The target, a CREG-like beta-barrel domain-containing protein from Oceanospirillales: MKKGELECEVRALLASQNLGLLSTYAPEGGDDKAAGFPFGSMVRFVIGQSEENKGMPIVMLSRIAEHSKHIALQNKVSLLVSGNVDTEKDAQQTARLTLLGEMEKLSLDTSPFQQDSEVYFQEFAETREYFQMLDFDFYRLKITKGRYIGGFARAHWLKAEQFA

The starting design, a 92-residue minibinder: GKKVLMLYILDDNGDEYLVIKSKKTGESLSFKLDKKTGKWTKVDLKVIQEIMADRLPSEVKTTPPKNFNFSSEGLSKEEQELAKEAAAEIKN

The predicted pose of the binder on its target:
Amino acid sequence: MKKGELECEVRALLASQNLGLLSTYAPEGGDDKAAGFPFGSMVRFVIGQSEENKGMPIVMLSRIAEHSKHIALQNKVSLLVSGNVDTEKDAQQTARLTLLGEMEKLSLDTSPFQQDSEVYFQEFAETREYFQMLDFDFYRLKITKGRYIGGFARAHWLKAEQFA
Amino acid sequence: GKKVLMLYILDDNGDEYLVIKSKKTGESLSFKLDKKTGKWTKVDLKVIQEIMADRLPSEVKTTPPKNFNFSSEGLSKEEQELAKEAAAEIKN
């Protein structure tokens, strides 16, 4: 794959999708019922637009959700984003991206929080009421690296700076 | 405008919940509809939080209820005033 084409494909995939599989981990030896196992959950995301969070997934998570409890214990996670499956083709031909990084809570009363939460609310309008009424927080996925699988025989590792 | 924020939830069992919150003070109350009496009775917010914790936004119905006939049992005077204000806003 030529230089620049990879970043464009990855950026296009992230821009076209808003649902991902979040994988979290609670360390062995704790009281969490999933301790010692990877735990998968489906989350909605947008891509941050603030200067601080540009290119990073932004998610809204309940404080009492299992994945939130895991993130509080250790915050290294993955987020799997897949393209749309073509039912007339082998599902393994579908483009997919695994983002590896750290979930970090957005601080209230900051410009990045105000900008990026508004991006999320514009995409998922009803979530504004959930945030106002219930126990949700916003997080960014601070990307460390990614693994992109495009079409046939096109698998690549990406460094953090290739997502910005 | 309205002075009370409201979140209505219908769960998979057909149980109905309402969270109300004062825009001015941030005070909130949570209720479950008692189908036997037709009255909304106070419940812990944690009940609603557990329903919502792992759900995607599109999995919950949030249409406000047509009526809010609440029980005063277990409510402070301040809580009763908030509930009355919510009831008045639902009727309008």

The site spans helices, strands and loops of the target. Y130 and M133, on a helix, form a largely hydrophobic patch with the adjoining L134, flanked by the acidic E126, E129 and D135. Nearby lie a loop carrying I64 and A65 and a strand surface made of L19, M42, V43 and R44. The binder meets this site with its strands, its first helix and the loop after that helix.

All structures here are predictions, and every binding outcome is computed from them rather than measured. Each variant is built on and compared with the incumbent, the best design up to that point.

D54E, in the loop after the binder's first helix, improves predicted binding. The aspartate touches only target A65, whereas the glutamate also lies against target E66 and hydrogen-bonds to its backbone. The extra reach appears to outweigh the cost of bringing two negative charges together. This variant becomes the incumbent.

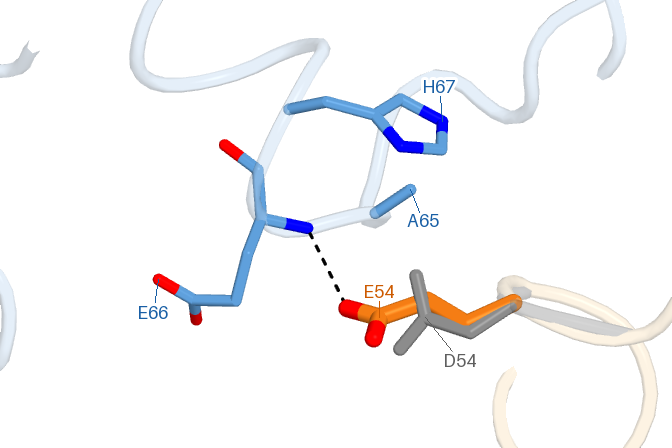
D54E beside target A65, E66 and H67, with the old side chain in gray, the new one in orange and target residues in blue. Dashes in these pictures mark polar contacts in a single prediction; the discussion ignores those that don't recur across predictions.

With A53H, predicted binding is greatly reduced. In the incumbent, this alanine at the end of the first helix fits against target I64 and A65. The variant has no reliable bound structure, but a plausible reading is that an imidazole ring is too bulky for a space that suits a methyl group.

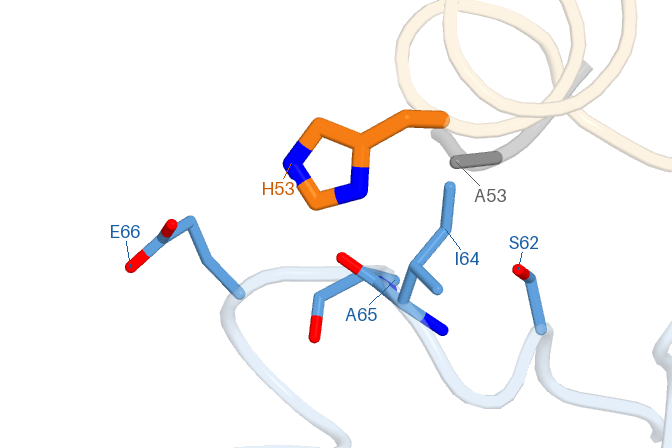
A53H laid onto the earlier design's pose, near target S62, I64, A65 and E66.

L7K, on the binder's first strand, sharply reduces predicted binding. The leucine nestles against target Y130, M133 and L134. Lysine keeps the first two contacts and forms a salt bridge with target E129, but loses L134. The ion pair probably cannot repay the loss of a branched, nonpolar side chain from this greasy patch.

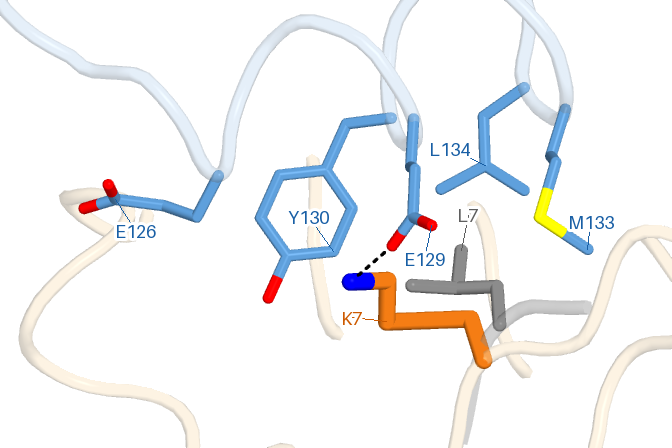
L7K with target E126, E129, Y130, M133 and L134.

Predicted binding also falls steeply for L7G/Q49R/L56R, which cannot be placed on the target with confidence. Glycine removes the side chain that covers the Y130 patch, arginine replaces the glutamine beside target D135, and another arginine replaces the loop leucine resting on target L19, M42 and V43. Losing two hydrophobic anchors is a likely cause, though the substitutions cannot be judged separately.

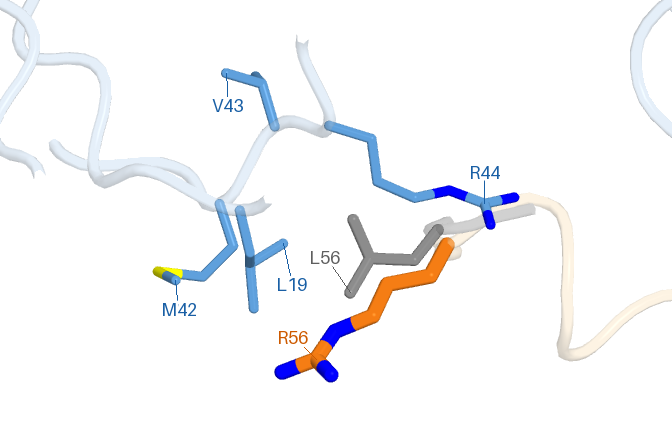
L56R with target L19, M42, V43 and R44.

E50N/E54A/P57K leaves predicted binding much reduced, with no dependable pose. In the incumbent, E50 leans on target I64, E54 reaches target A65 and E66, and P57 sits against target R44, E126 and T127. The variant shortens the first two side chains and swaps a rigid proline for a flexible lysine, and this comparison alone cannot apportion the loss.

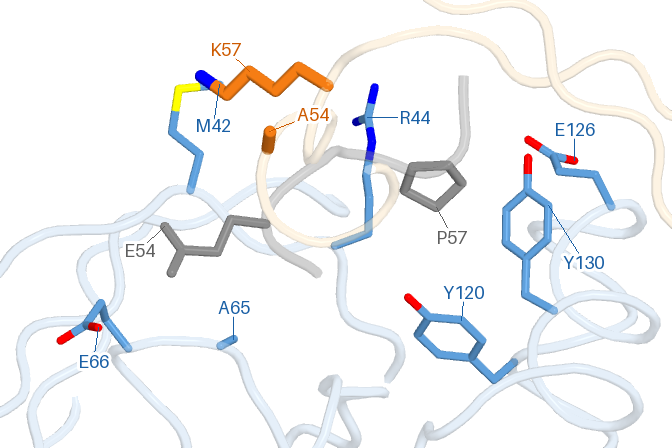
P57K and E54A laid onto the earlier design's pose, near target R44, A65, E66, E126 and Y130.

L7A/E50S/E54A brings a large reduction in predicted binding, and again the complex is uncertain. All three substitutions shorten side chains that touch the target, at the Y130 patch and along the loop around I64. Small residues rarely clash, but here they probably leave too little surface in contact.

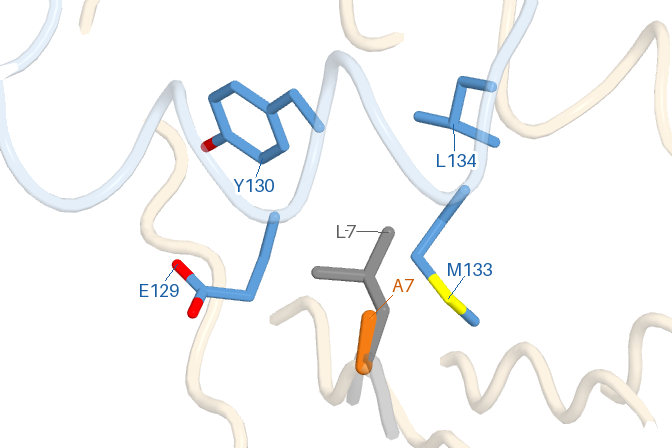
L7A with target E129, Y130, M133 and L134.

L56E alone greatly reduces predicted binding. The binder's leucine covers target L19, M42 and V43, while the glutamate variant yields no trustworthy arrangement. Burying a carboxylate against these nonpolar residues would strip it of water and offer little in return, which may explain the result.

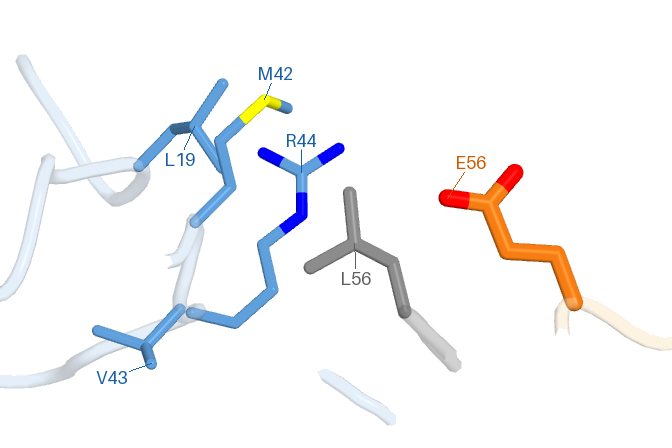
L56E laid onto the earlier design's pose, near target L19, M42, V43 and R44.

Predicted binding is improved by Q49N, in the binder's first helix. The glutamine merely rests against target D135. Asparagine, one methylene shorter, hydrogen-bonds to both the backbone and the side chain of D135 and also touches target L134. The shorter arm seems to put the amide where both partners can use it. N49 joins E54 in the new incumbent.

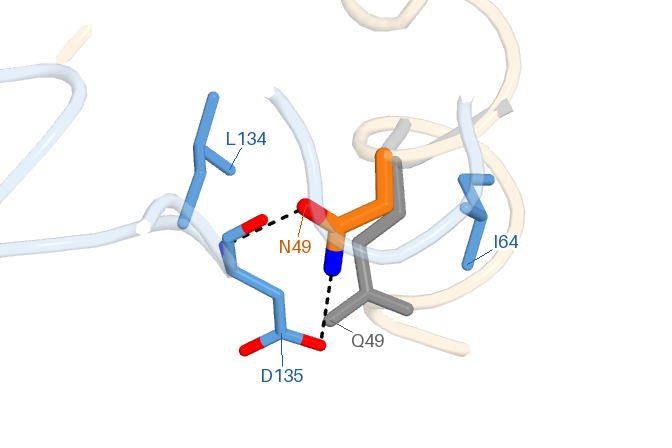
Q49N with target I64, L134 and D135.

Y8Q/P65V/E73K improves predicted binding further. None of these binder positions, one on the first strand and two in loops, has a persistent contact with the target before or after. Elsewhere, binder V60 settles onto target Y130 and N49 leaves target L134. A subtle shift in the binder's shape is possible, but the contacts do not explain the gain. All three substitutions are carried forward.

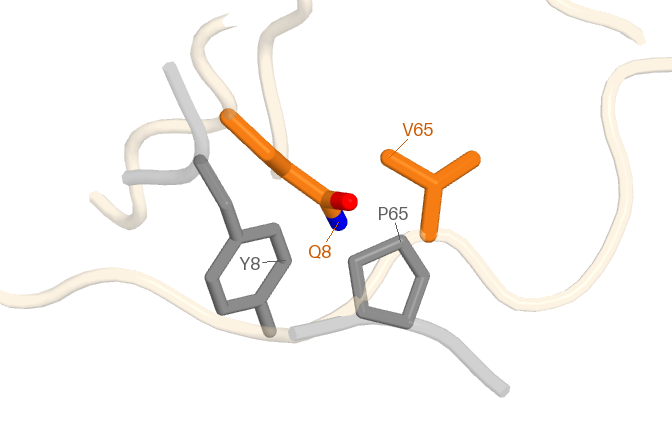
Y8Q and P65V, with no target residue close enough to be drawn.

For L5I/N49A/L56A, predicted binding is heavily reduced and no convincing complex emerges. Isoleucine reshapes the strand residue lying on target M133, one alanine removes the amide that bonds to target D135, and the other removes most of the side chain covering target L19, M42 and V43. The two truncations are the likelier causes, though neither is isolated.

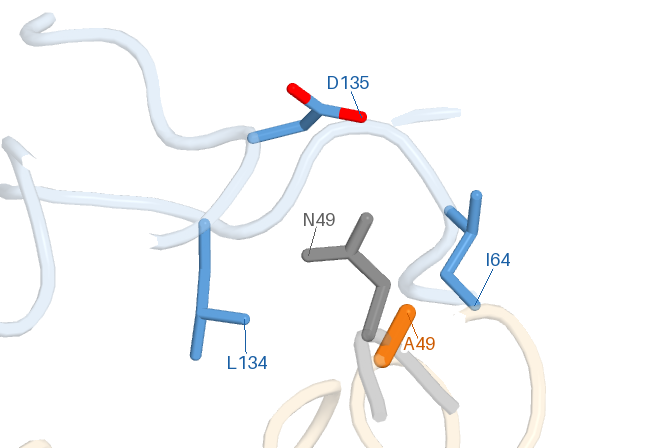
N49A with target I64, L134 and D135.

L45D/N49Q/E54D reduces predicted binding by a wide margin. Binder L45 only grazes target M133, L134 and D135, and the aspartate makes no lasting contact, while nearby binder I48 loses target L134. Q49 stays against target I64 and D135 but forms neither hydrogen bond. D54 retains the bond to the backbone of target E66 without packing against that residue. Two earlier gains are undone while a charge is added near an acidic and hydrophobic edge, and each change may contribute.

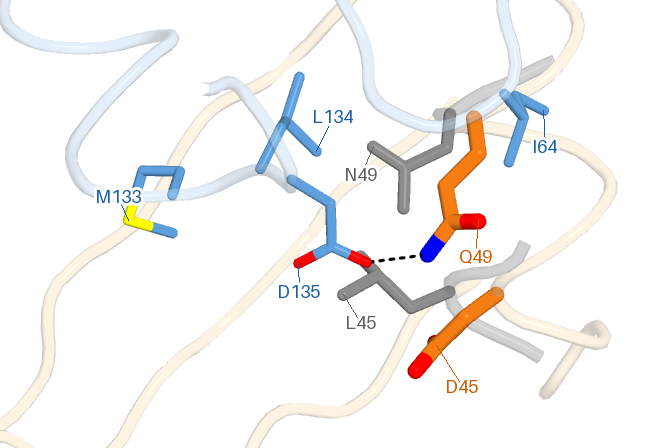
N49Q and L45D with target I64, M133, L134 and D135.

With P57K on its own, predicted binding is essentially unchanged, and the incumbent stays. The proline contacts target R44, E126 and T127, whereas the lysine only brushes E126. Binder E54 also loses its contact with target A65 and its backbone bond to E66, although it escapes the nearby like charge. The contacts do not make clear why so much can be given up at no evident cost. The result hints that E50N, E54A or the combination caused the earlier loss involving P57K, although the incumbent has since changed.

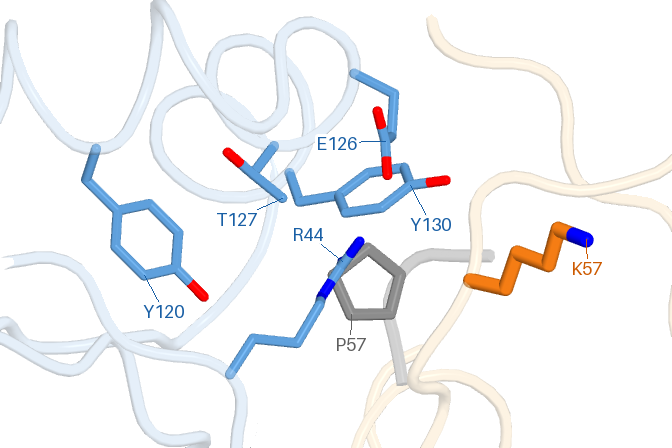
P57K with target R44, Y120, E126, T127 and Y130.

M6F/L10E/I90V gives improved predicted binding. On the binder's first strand, F6 skims target E129 and M133 just as the methionine does, and position 10 has no regular target contact in either form. The same is true of position 90 in the second helix. Binder T62 regains a contact with target Y130, so the benefit may be indirect, and no single substitution can be credited. This variant takes over as the incumbent.

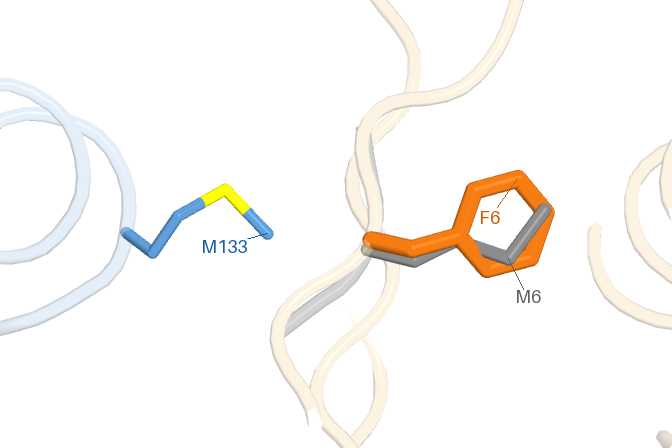
M6F beside target M133.

Predicted binding is strongly reduced by N49E/P57F/V60F. E49 trades two hydrogen bonds for a negative charge beside target D135. F57 gains many contacts, reaching target M60, Y120, T127, Y130 and F136 and bonding through its backbone to target R44. However, binder F60 gives up the valine's contact with Y130, binder L56 loses target V43, and E54 no longer packs against target E66. Charge repulsion and a displaced loop may together outweigh whatever the new ring contributes.

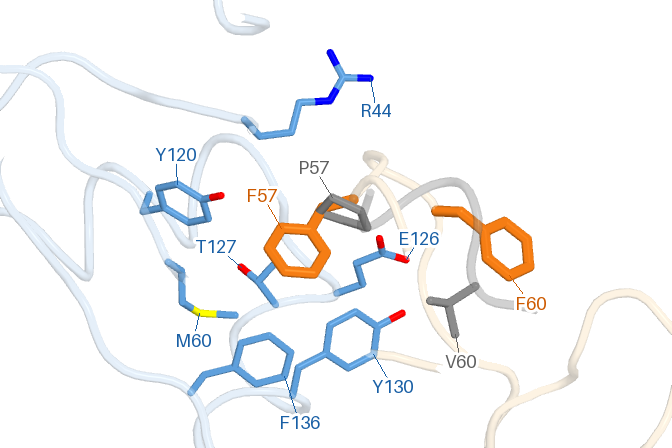
P57F and V60F with target R44, M60, Y120, E126, T127, Y130 and F136.

K21V, on the binder's second strand, causes a large reduction in predicted binding. The lysine lies along target M133 and hydrogen-bonds to the backbone of target Q132. Valine keeps the M133 contact but cannot make that bond, and binder N49 also slips off target I64. This position seems to need a long side chain with a polar tip.

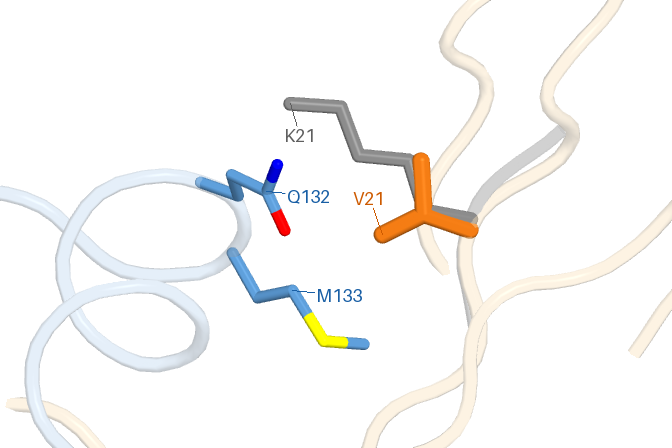
K21V with target Q132 and M133.

L56I reduces predicted binding, though less severely. Isoleucine keeps target M42 and picks up R44, but loses L19 and V43. Binder P57, S58 and T62 gain hydrogen bonds to the target, while binder N49, P57 and V60 lose contacts with target I64, E126 and Y130, respectively. Since the two side chains are equal in size and similarly nonpolar, shape is the likely issue: leucine branches farther from the backbone and appears to fit better.

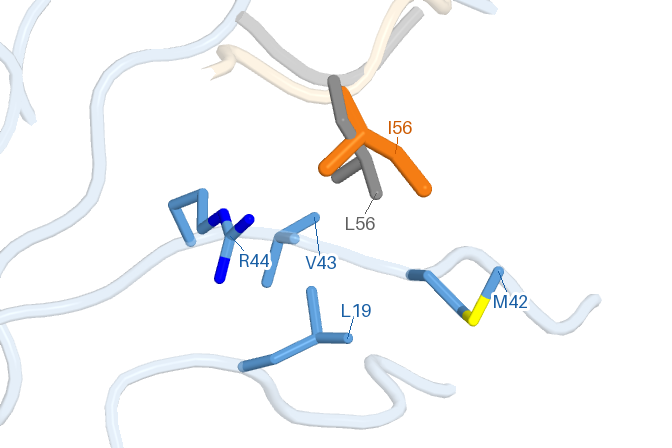
L56I with target L19, M42, V43 and R44.

With I48F/N49D/V60I, predicted binding is far reduced. F48 still touches target L134 and I60 still touches target Y130. D49, however, loses both hydrogen bonds to target D135 and places a like charge beside it, and binder E50 parts from target I64. Replacing a hydrogen-bond donor with a carboxylate is the most evident liability, although the two larger hydrophobic residues may share the blame.

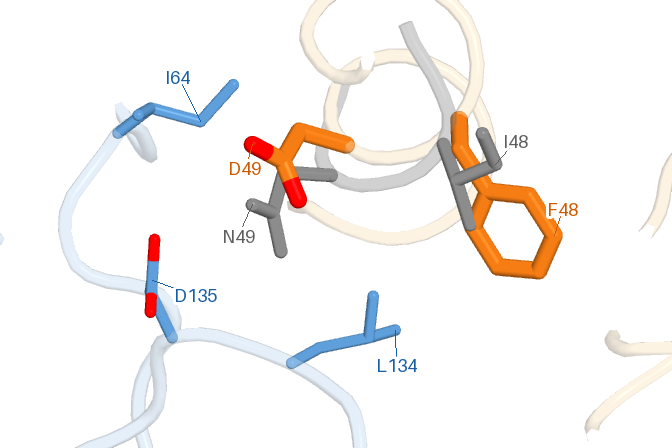
N49D and I48F with target I64, L134 and D135.

The reversion N49Q reduces predicted binding. Glutamine keeps the contacts with target I64 and D135 and here bonds to the D135 side chain, but it misses the backbone bond. Together with the earlier gain from Q49N, this suggests that the length of the amide side chain matters.

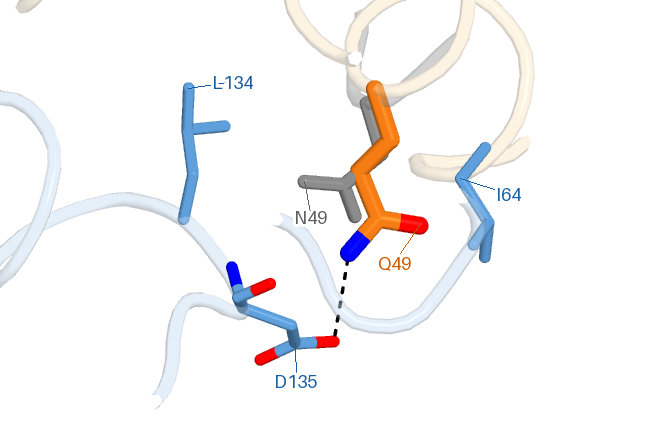
N49Q with target I64, L134 and D135.

The best design overall is the incumbent established by M6F/L10E/I90V. It carries M6F, Y8Q, L10E, Q49N, D54E, P65V, E73K and I90V, its modelled interface is confident, and its predicted binding is greatly improved over the start.

Its sequence: GKKVLFLQIEDDNGDEYLVIKSKKTGESLSFKLDKKTGKWTKVDLKVINEIMAERLPSEVKTTPVKNFNFSSKGLSKEEQELAKEAAAEVKN

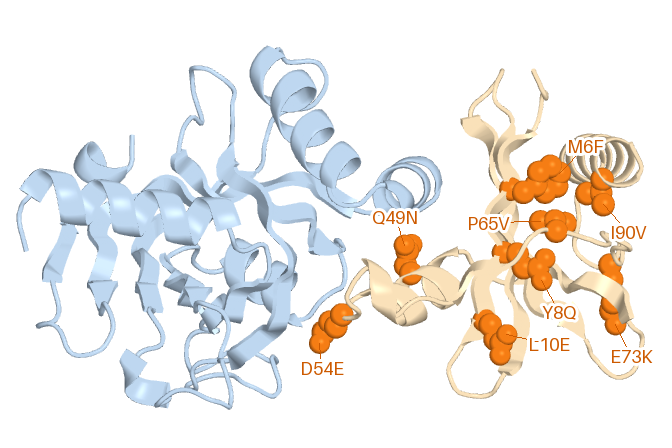
The whole final complex, with the target in pale blue, the binder in pale orange and side chains that differ from the start as orange spheres.

Against this target, the predictions favor two well-fitted hydrophobic contacts. Binder L7 covers target Y130, M133 and L134, supported by binder L5, V19, I48, M52, V60 and T62. Binder L56 covers target L19, M42 and V43, where even isoleucine falls short. Around these, the predictions favor polar side chains of the right length: lysine at binder position 21 for the backbone of target Q132, asparagine at 49 for both the backbone and side chain of target D135, and glutamate over aspartate at 54 beside target E66. Position 53 is best kept small against target I64 and A65, while 57 tolerates lysine as well as proline.

The changes to avoid are charges at binder positions 7 and 56, bulk at 53 and loss of the polar tip at 21. Truncating either leucine or placing an acid at 49 also looks unfavorable, though these appear only alongside other substitutions. Positions away from the interface can improve predicted binding too, for reasons the contacts leave open.